# Mutating a minibinder against a UPF0102 protein

The binder covered a mixed surface on the UPF0102 protein SAMN05216203_2592 from Gammaproteobacteria: an arginine-rich helix, a hydrophobic patch beside it, and loops with exposed backbone. All structures and outcomes here were computed, and none was measured in the laboratory.

Target sequence: MDAREGSQRKPAQGPTSKAVGNHAEAVAARYLQSKGVTITDRNVYSRGGEIDLIGRDGDTLVFFEVRFRKSGSLTDGAESIGWRKQQRLLRAATYYLHRHQLWNCNCRIDVIAIAPGDTSKYRVRWIRNAIQATT

Starting binder, 92 residues: MDEEALRRALRELREAMRQAEEDLREYEKLKVGEPITVKVPFINIEKDEDDGSLSPRLYYWTFIIPKSDDEDSDDAEDYRIDKEIFDDYAKQ

Structure prediction before any mutation:
């Protein structure tokens, strides 16, 4: 039986955006591993949306959104992510917690911003807790 | 960690999940374009900087779902996803 792909959500961007996104995610994963993060899942699809990377930063389960910028500043925070994208990321994370019964686990949502460097391959910024929970 | 504090936090989590499920039921009564706010709880274990003790604390992610008259919209799908999560949890 062939796998069906019609139910998966995809970016509205053209083909080069998908290829760039996949490469950026690999760069992000290597960066995070160099910082001591254990990457446990990549490109996780759920009904709530896609999660680019999931890992453990110490005891904390972290959901990572990887963003690539062709140029400009690495000033990405939660405010640079549109509210609908934030909602989909939150929903995907919530569905993941539901499916894995991880409601009592330290967790947060981070952004990894990536841009081309001058003479090196890439500049990377890790924005911790980019989408904040309230108490 | 104080086991009674954890038991209290888990009870609070279950109650907050039931509240979210109840809040979602009001979605059906909204006028098109009106949003509903749903707070999704989870527990973080915090460490006291002074004595190193651990305590559980409820945190919330906030969802905002506008009422949609288009069943194929992202907003309608968001509602169905959240309803599934909280209906399942409410049965436990």
């Amino acid at each position: 039986m062939d796998a069906r792909e019609g139910s998966q959500r995809k970016p509205a961007q053209g083909p080069t955006s998908k290829a760039v996104g996949n490469h950026a995610e690999a760069v992000a994963a290597r960066y995070l591993q160099s910082k001591g993060v254990t990457i446990t899942d990549r490109n996780v699809y759920s009904r709530g949306g896609e999660i680019d990377l999931i890992g453990r930063d110490g005891d904390t389960l972290v959901f990572f959104e990887v963003r690539f910028r062709k140029s400009g500043s690495l000033t990405d925070g939660a405010e640079s992510i549109g509210w609908r994208k934030q909602q989909r990321l939150l929903r995907a994370a919530t569905y993941y917690l539901h499916r894995h019964q991880l409601w009592n686990c330290n967790c947060r949502i981070d952004v990894i911003a990536i841009a081309p460097g001058d003479t090196s391959k890439y500049r990377v910024r890790w924005i911790r807790n980019a989408i904040q929970a309230t108490t | 960690m104080d086991e009674e504090a954890l038991r209290r936090a888990l009870r609070e989590l279950r109650e907050a999940m039931r509240q979210a499920e109840e809040d979602l039921r009001e979605y059906e009564k909204l006028k098109v374009g009106e949003p509903i706010t749903v707070k999704v709880p989870f527990i973080n274990i915090e460490k006291d900087e002074d004595d190193g003790s651990l305590s559980p604390r409820l945190y919330y992610w906030t969802f905002i779902i506008p009422k949609s008259d288009d069943e194929d919209s992202d907003d309608a799908e968001d509602y169905r996803i959240d309803k599934e999560i909280f209906d399942d949890y409410a049965k436990q």

The binder's first strand lay along target residues Trp103 to Cys107. Its second strand placed Trp61 in the hydrophobic patch, and its second helix faced the arginines. Each design was made from the best so far, called the baseline, and compared with it. All mutations were in the binder.

## Design 1

Mutating Ile43 to Leu, Glu84 to Met and Asp88 to Gly was predicted to be severely damaging. Ile43 had hydrogen-bonded backbone to backbone with target Trp103, while on the second helix Glu84 had paired with target Arg47 and Asp88 had touched target His98. No reliable complex emerged, so the cause remained open.

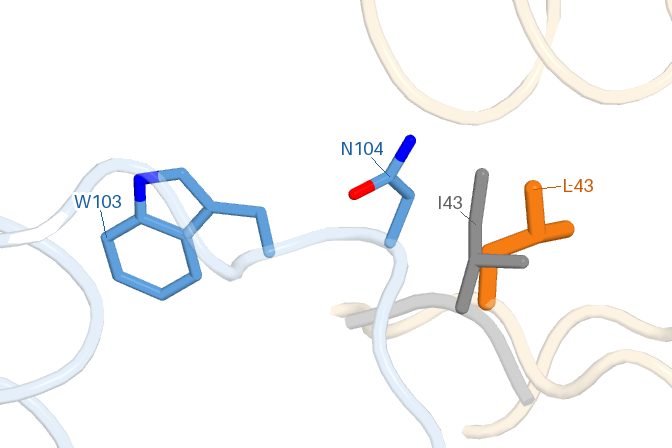
Ile43 to Leu, overlaid on the baseline pose near target Trp103 and Asn104, with the old side chain gray, the new orange and target residues blue. Only one of the repeated predictions is pictured each time, with dashes for its possible hydrogen bonds; the text counts only contacts that most of the models share.

## Design 2

With Arg57 to Tyr and Phe63 to Leu, both on the second strand, the modelled interaction became much weaker. Arg57 had rested on target Thr135, and Phe63 on target Leu90, Arg91 and Thr94. The smaller leucine may have covered that helix poorly, but the model could not place the binder confidently.

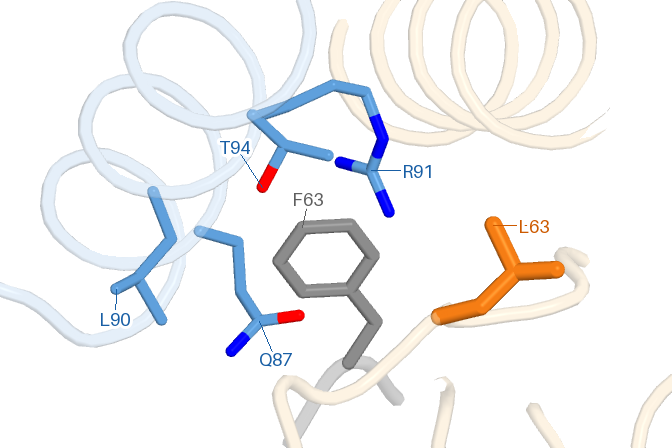
Phe63 to Leu, overlaid on the baseline pose near target Gln87, Leu90, Arg91 and Thr94.

## Design 3

Leu10 to Ala, Ile43 to Phe and Glu77 to Lys made binding far less likely, by the model. Position 10, on the first helix, stayed clear of the target. Phe43 still touched target Asn104 but lost the backbone bond to target Trp103. Lys77 gave up a salt bridge to target Arg47, which a positive charge would tend to repel.

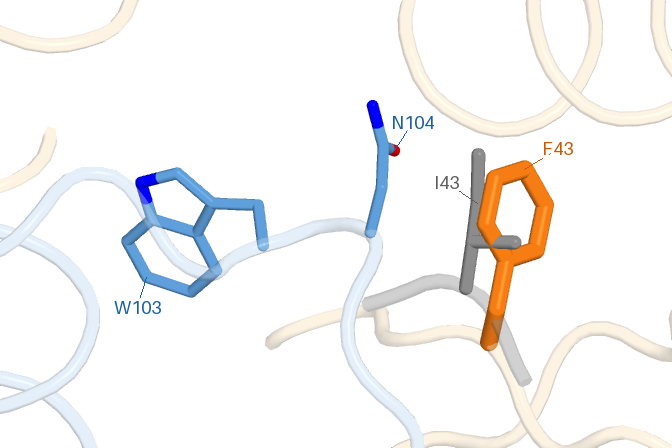
Ile43 to Phe, with target Trp103 and Asn104.

## Design 4

The second-strand pair Leu58 to Asn and Thr62 to Ala was far inferior by the score, and gave no dependable pose. Leu58 had only grazed the target's tail, and Thr62 had bonded to target Gln87 through its backbone. Both replacements favor strands less, so the strand itself may have suffered.

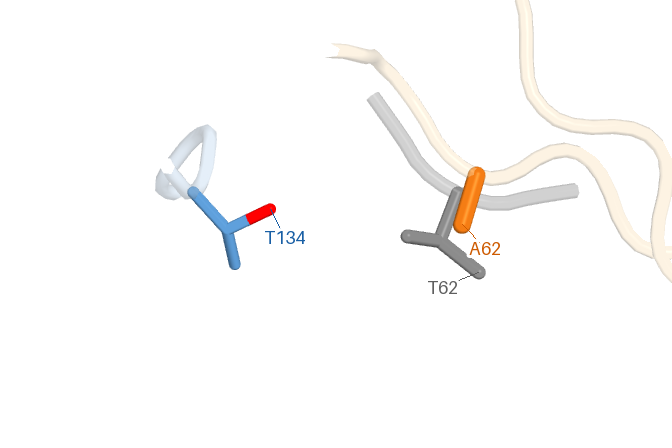
Thr62 to Ala, overlaid on the baseline pose near target Thr134.

## Design 5

Arg57 to Val, Phe63 to Tyr and Ile85 to Val were expected to reduce affinity sharply. Tyrosine added a hydroxyl to the ring that had lain against target Leu90. Valine shortened a second-helix side chain that had reached target Thr94, Tyr95, His98 and Trp103. Either could have spoiled the packing, though the pose was too uncertain to tell.

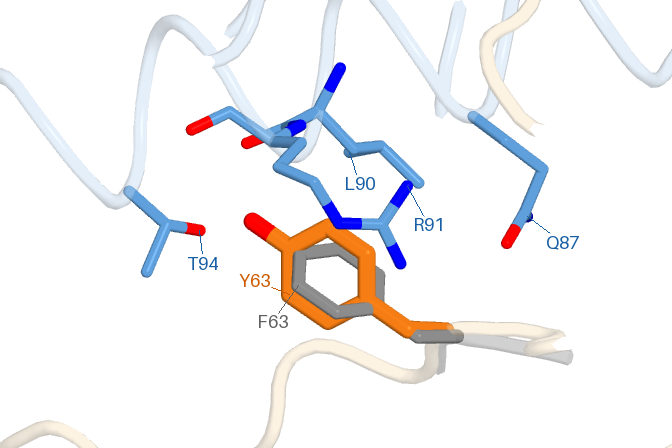
Phe63 to Tyr, overlaid on the baseline pose near target Gln87, Leu90, Arg91 and Thr94.

## Design 6

Combining Ile43 to Leu, Arg80 to Tyr and Asp88 to His was predicted to be highly damaging, and left the binder's placement unresolved. Arg80, on the second helix, had scarcely reached target Arg47. Sharing Leu43 and the loss of Asp88 with Design 1 made both suspects, without isolating either.

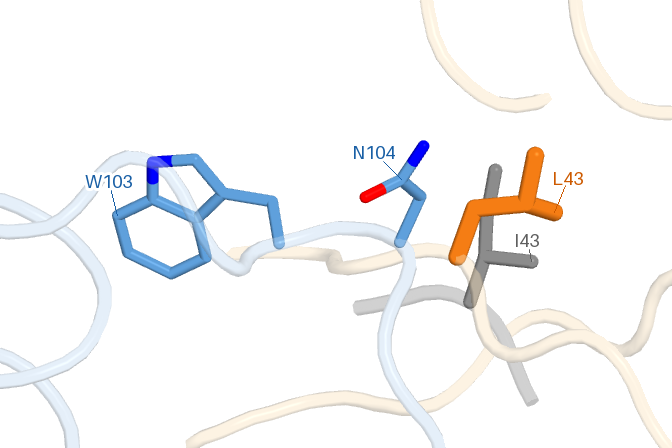
Ile43 to Leu, overlaid on the baseline pose near target Trp103 and Asn104.

## Design 7

Asp75 to Glu and Asp87 to Glu strengthened the modelled interaction, and this design became the baseline. Position 75 lost its salt bridge to target Arg84, and neither glutamate held a contact. Elsewhere, binder Ile64 settled against target Gln87 and binder Tyr89 against target Trp103, while binder Val40 lost its packing. Glutamate favors helices more than aspartate does, so a steadier second helix was one possible explanation.

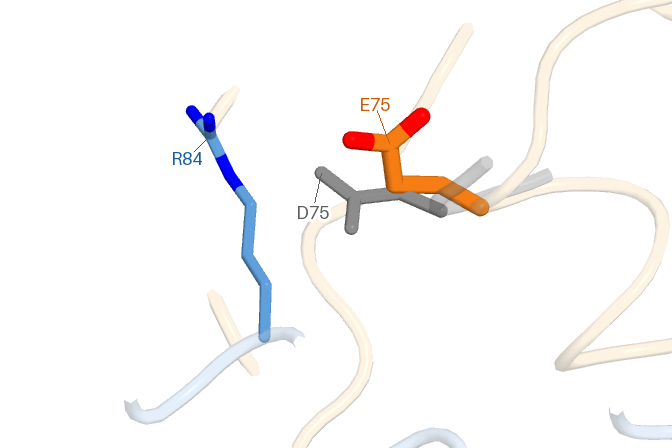
Asp75 to Glu, with target Arg84.

## Design 8

Asp74 to Glu with Glu75 to Asp proved far inferior by the score. Both new second-helix residues formed salt bridges to target Arg84, yet binder Ile85 left target Trp103, binder Ile64 stopped packing on target Gln87, and binder Glu84 lost a hydrogen bond to target Tyr95. The added charge pairs apparently did not compensate.

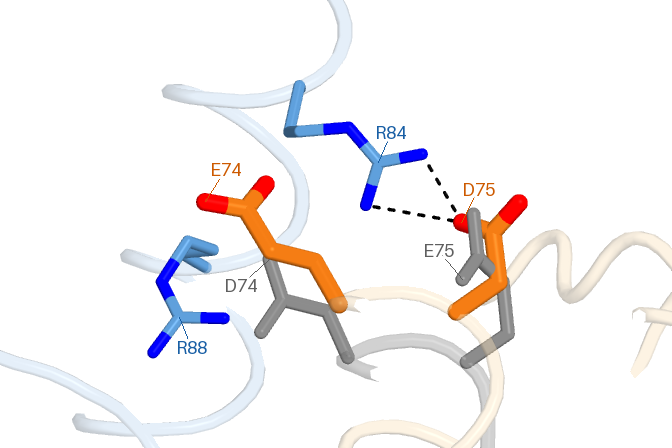
Asp74 to Glu and Glu75 to Asp, with target Arg84 and Arg88.

## Design 9

By the model, Phe42 to Met and Glu84 to Ala made binding much less likely. The first-strand ring had packed against target Cys107 and Ala133, whereas flexible methionine only skimmed the surface. Alanine could not keep the bonds to target Arg47 and Tyr95. Binder Asn44 also lost its hydrogen bond to target Cys107, suggesting a loosened strand.

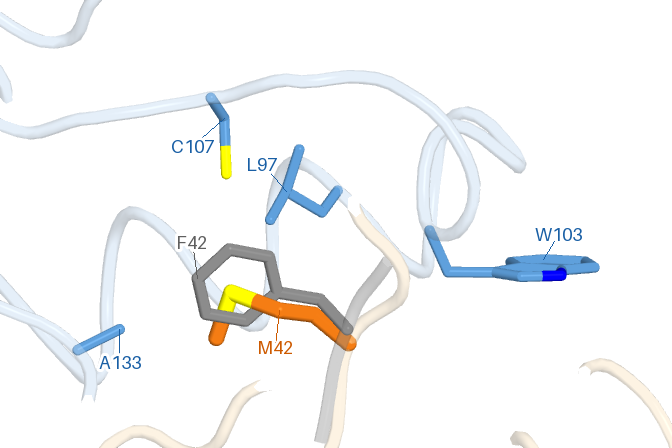
Phe42 to Met, with target Leu97, Trp103, Cys107 and Ala133.

## Design 10

Pro66 to Tyr and Asp74 to Glu were expected to reduce affinity greatly. Proline, on the second strand, had packed against target Trp83, as its ring often does with aromatics; tyrosine made no lasting contact. Glu74 only brushed target Arg84, and binder Ile85 came away from target His98.

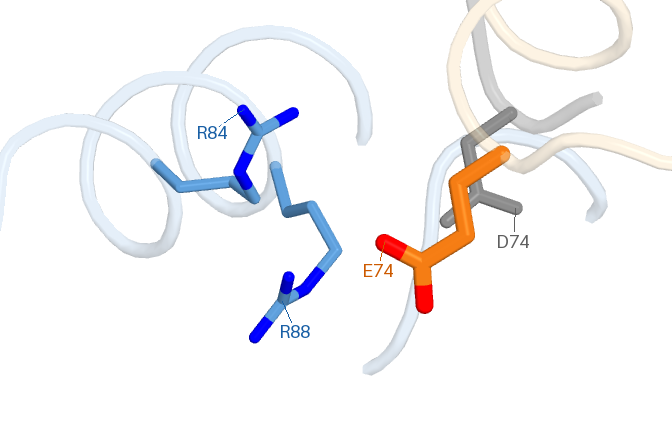
Asp74 to Glu, with target Arg84 and Arg88.

## Design 11

The modelled interaction weakened with Tyr60 to Lys and Thr62 to Ser. Lys60 kept the backbone pairing with target Thr134 but lost the ring's packing on target Thr135. Ser62 dropped the backbone bond to target Gln87, and nearby binder residues Phe63 and Ile64 shed contacts, perhaps because the second strand sat less snugly.

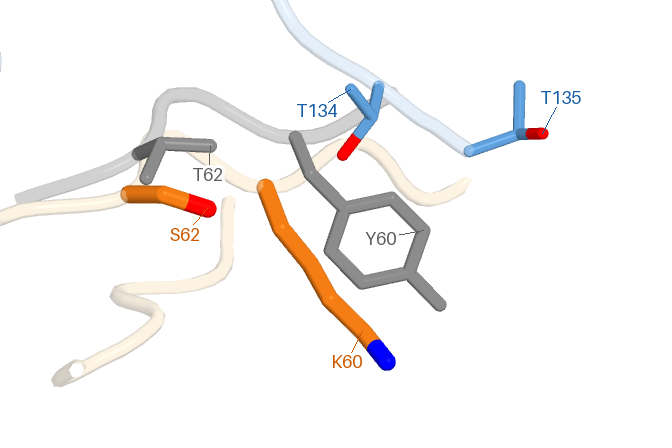
Tyr60 to Lys and Thr62 to Ser, with target Thr134 and Thr135.

## Design 12

Glu75 to Asp and Asp78 to Thr were predicted to be strongly damaging. Glu75 had made no stable contact, but Asp78, further along the second helix, had formed a salt bridge with target Arg91. Neutral threonine could not supply that charge, although without a trustworthy pose its role was unclear.

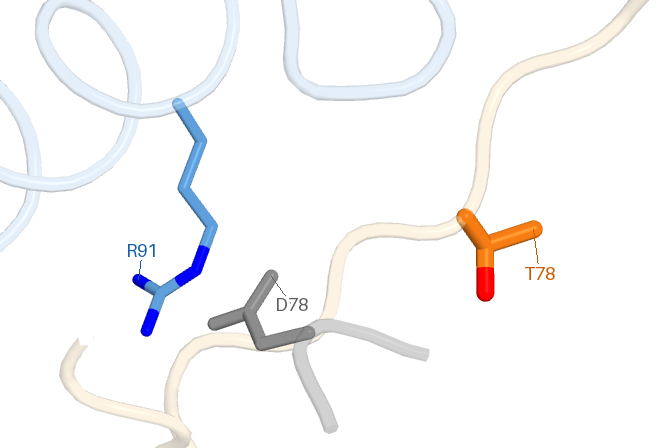
Asp78 to Thr, overlaid on the baseline pose near target Arg91.

## Design 13

Three second-helix mutations, Asp78 to Trp, Ile81 to Val and Glu84 to Asp, were far inferior by the score. They put a bulky ring where an acid had met target Arg91 and shortened two side chains that had reached target Arg47. No credible complex was found to distinguish these effects.

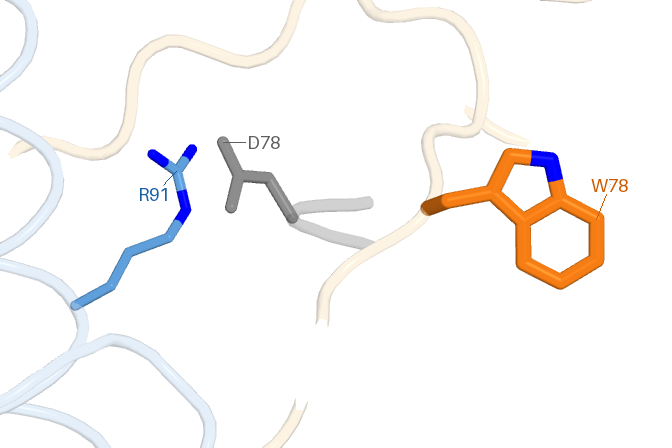
Asp78 to Trp, overlaid on the baseline pose near target Arg91.

## Design 14

Leu13 to Met and Glu77 to Asp left the modelled interaction much weaker. Met13 reached from the first helix to pack on target Trp103, which leucine had hardly touched. Asp77, however, lost the salt bridge to target Arg47, plausibly because it was too short.

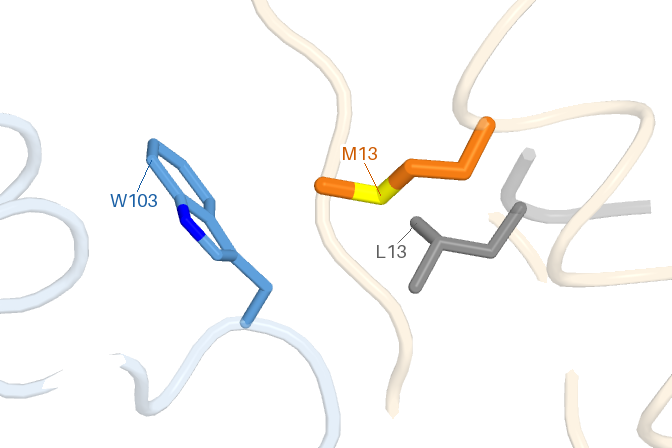
Leu13 to Met, with target Trp103.

## Design 15

Glu75 to Asp, Asp78 to Thr and Asp82 to Leu were predicted to be advantageous, and were carried forward as the baseline. Asp75 regained target Arg84, and Thr78 replaced the salt bridge to target Arg91 with a hydrogen bond. Leu82 gave up its own bridge to that arginine and just grazed target Thr94.

Only Leu82 separated this design from Design 12, so it was decisive in this background. Its slight contact hardly explained that; it may have stabilized the helix or relieved crowding among the acids.

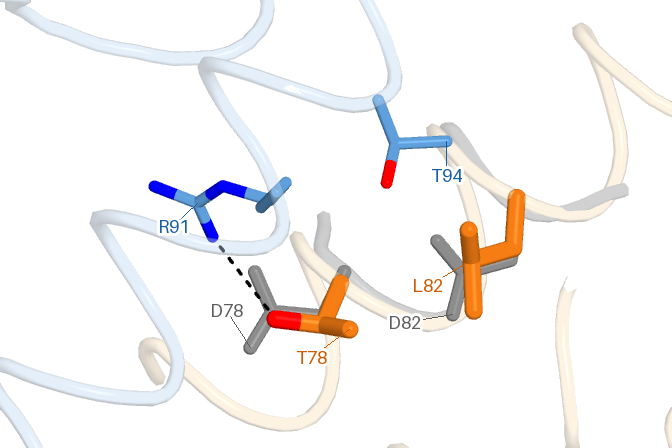
Asp78 to Thr and Asp82 to Leu, with target Arg91 and Thr94.

## Design 16

Leu13 to Glu, Ile43 to Lys and Asp88 to Leu were predicted to be tolerated, leaving the baseline in place. Glu13 remained peripheral. Lys43 hydrogen-bonded to target Trp103 and Asn104, and Leu88 touched target His98 without the former hydrogen bond. Three binder residues left target Trp103, possibly offset by new contacts with target Gly48, Gln87 and Asn106.

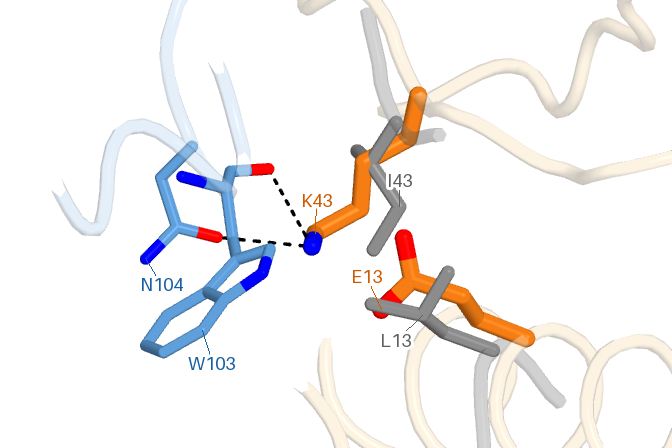
Ile43 to Lys and Leu13 to Glu, with target Trp103 and Asn104.

## Design 17

Ile64 to Met and Glu84 to Leu were about level with the baseline by the score, and were not kept. Met64, on the second strand, retained the backbone bond to target Gln87 and added packing on target Trp83. Leu84 lost the salt bridge to target Arg47, which was therefore dispensable here.

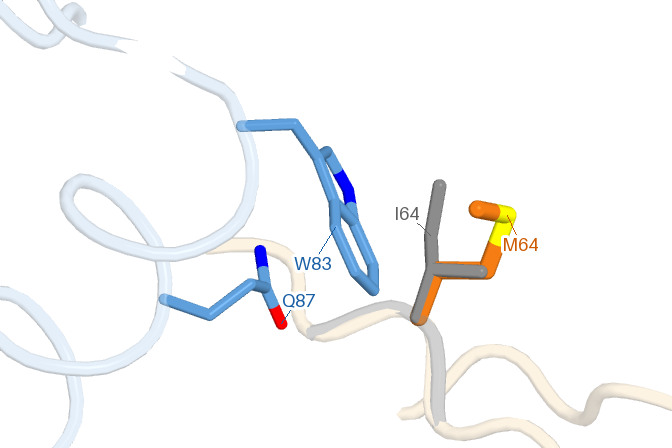
Ile64 to Met, with target Trp83 and Gln87.

## What the target wants from a binder

Design 15 was the best overall, far superior to the start by the score and with a confidently modelled interface. Its net mutations were Asp78 to Thr, Asp82 to Leu and Asp87 to Glu.

Final binder: MDEEALRRALRELREAMRQAEEDLREYEKLKVGEPITVKVPFINIEKDEDDGSLSPRLYYWTFIIPKSDDEDSDDAETYRILKEIFEDYAKQ

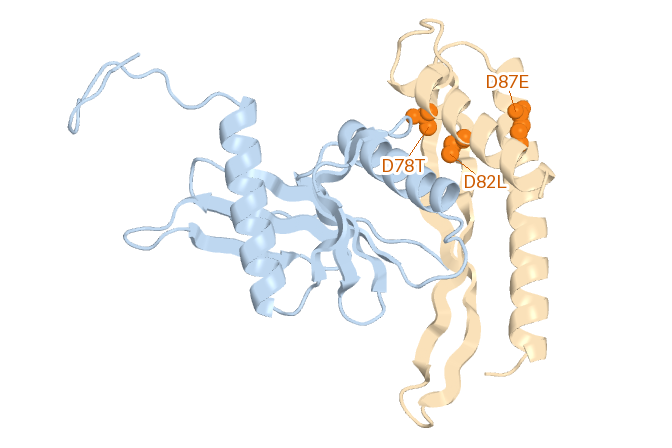
The final complex, with the target pale blue, the binder pale orange and side chains that differ from the start as orange spheres.

The predictions favored a hydrophobic center held between backbone hydrogen bonds. Binder Trp61, never mutated, contacted target Phe63, Leu90, Ala93, Leu97, Cys107, Ile109 and Ala133. Binder residues 43 to 45 bonded along the target's Trp103 to Cys107 stretch, and binder Tyr60 paired with target Thr134. Around them, the favored binder kept aromatic rings at 42, 60 and 63, proline at 66 and isoleucine at 85.

Facing the target's arginines, the predictions favored aspartate at binder positions 74 and 75 and glutamate at 77, but accepted neutral Thr78 when Leu82 accompanied it. Binder positions 43, 64, 84 and 88 each allowed a substitution in at least one combination.

The modelled results argued against replacing those rings, shortening or reversing the charge of binder Glu77, lengthening binder Asp74, or adding salt bridges at the expense of packing. Because mutations always came in groups, these remain cautions rather than verdicts on single residues.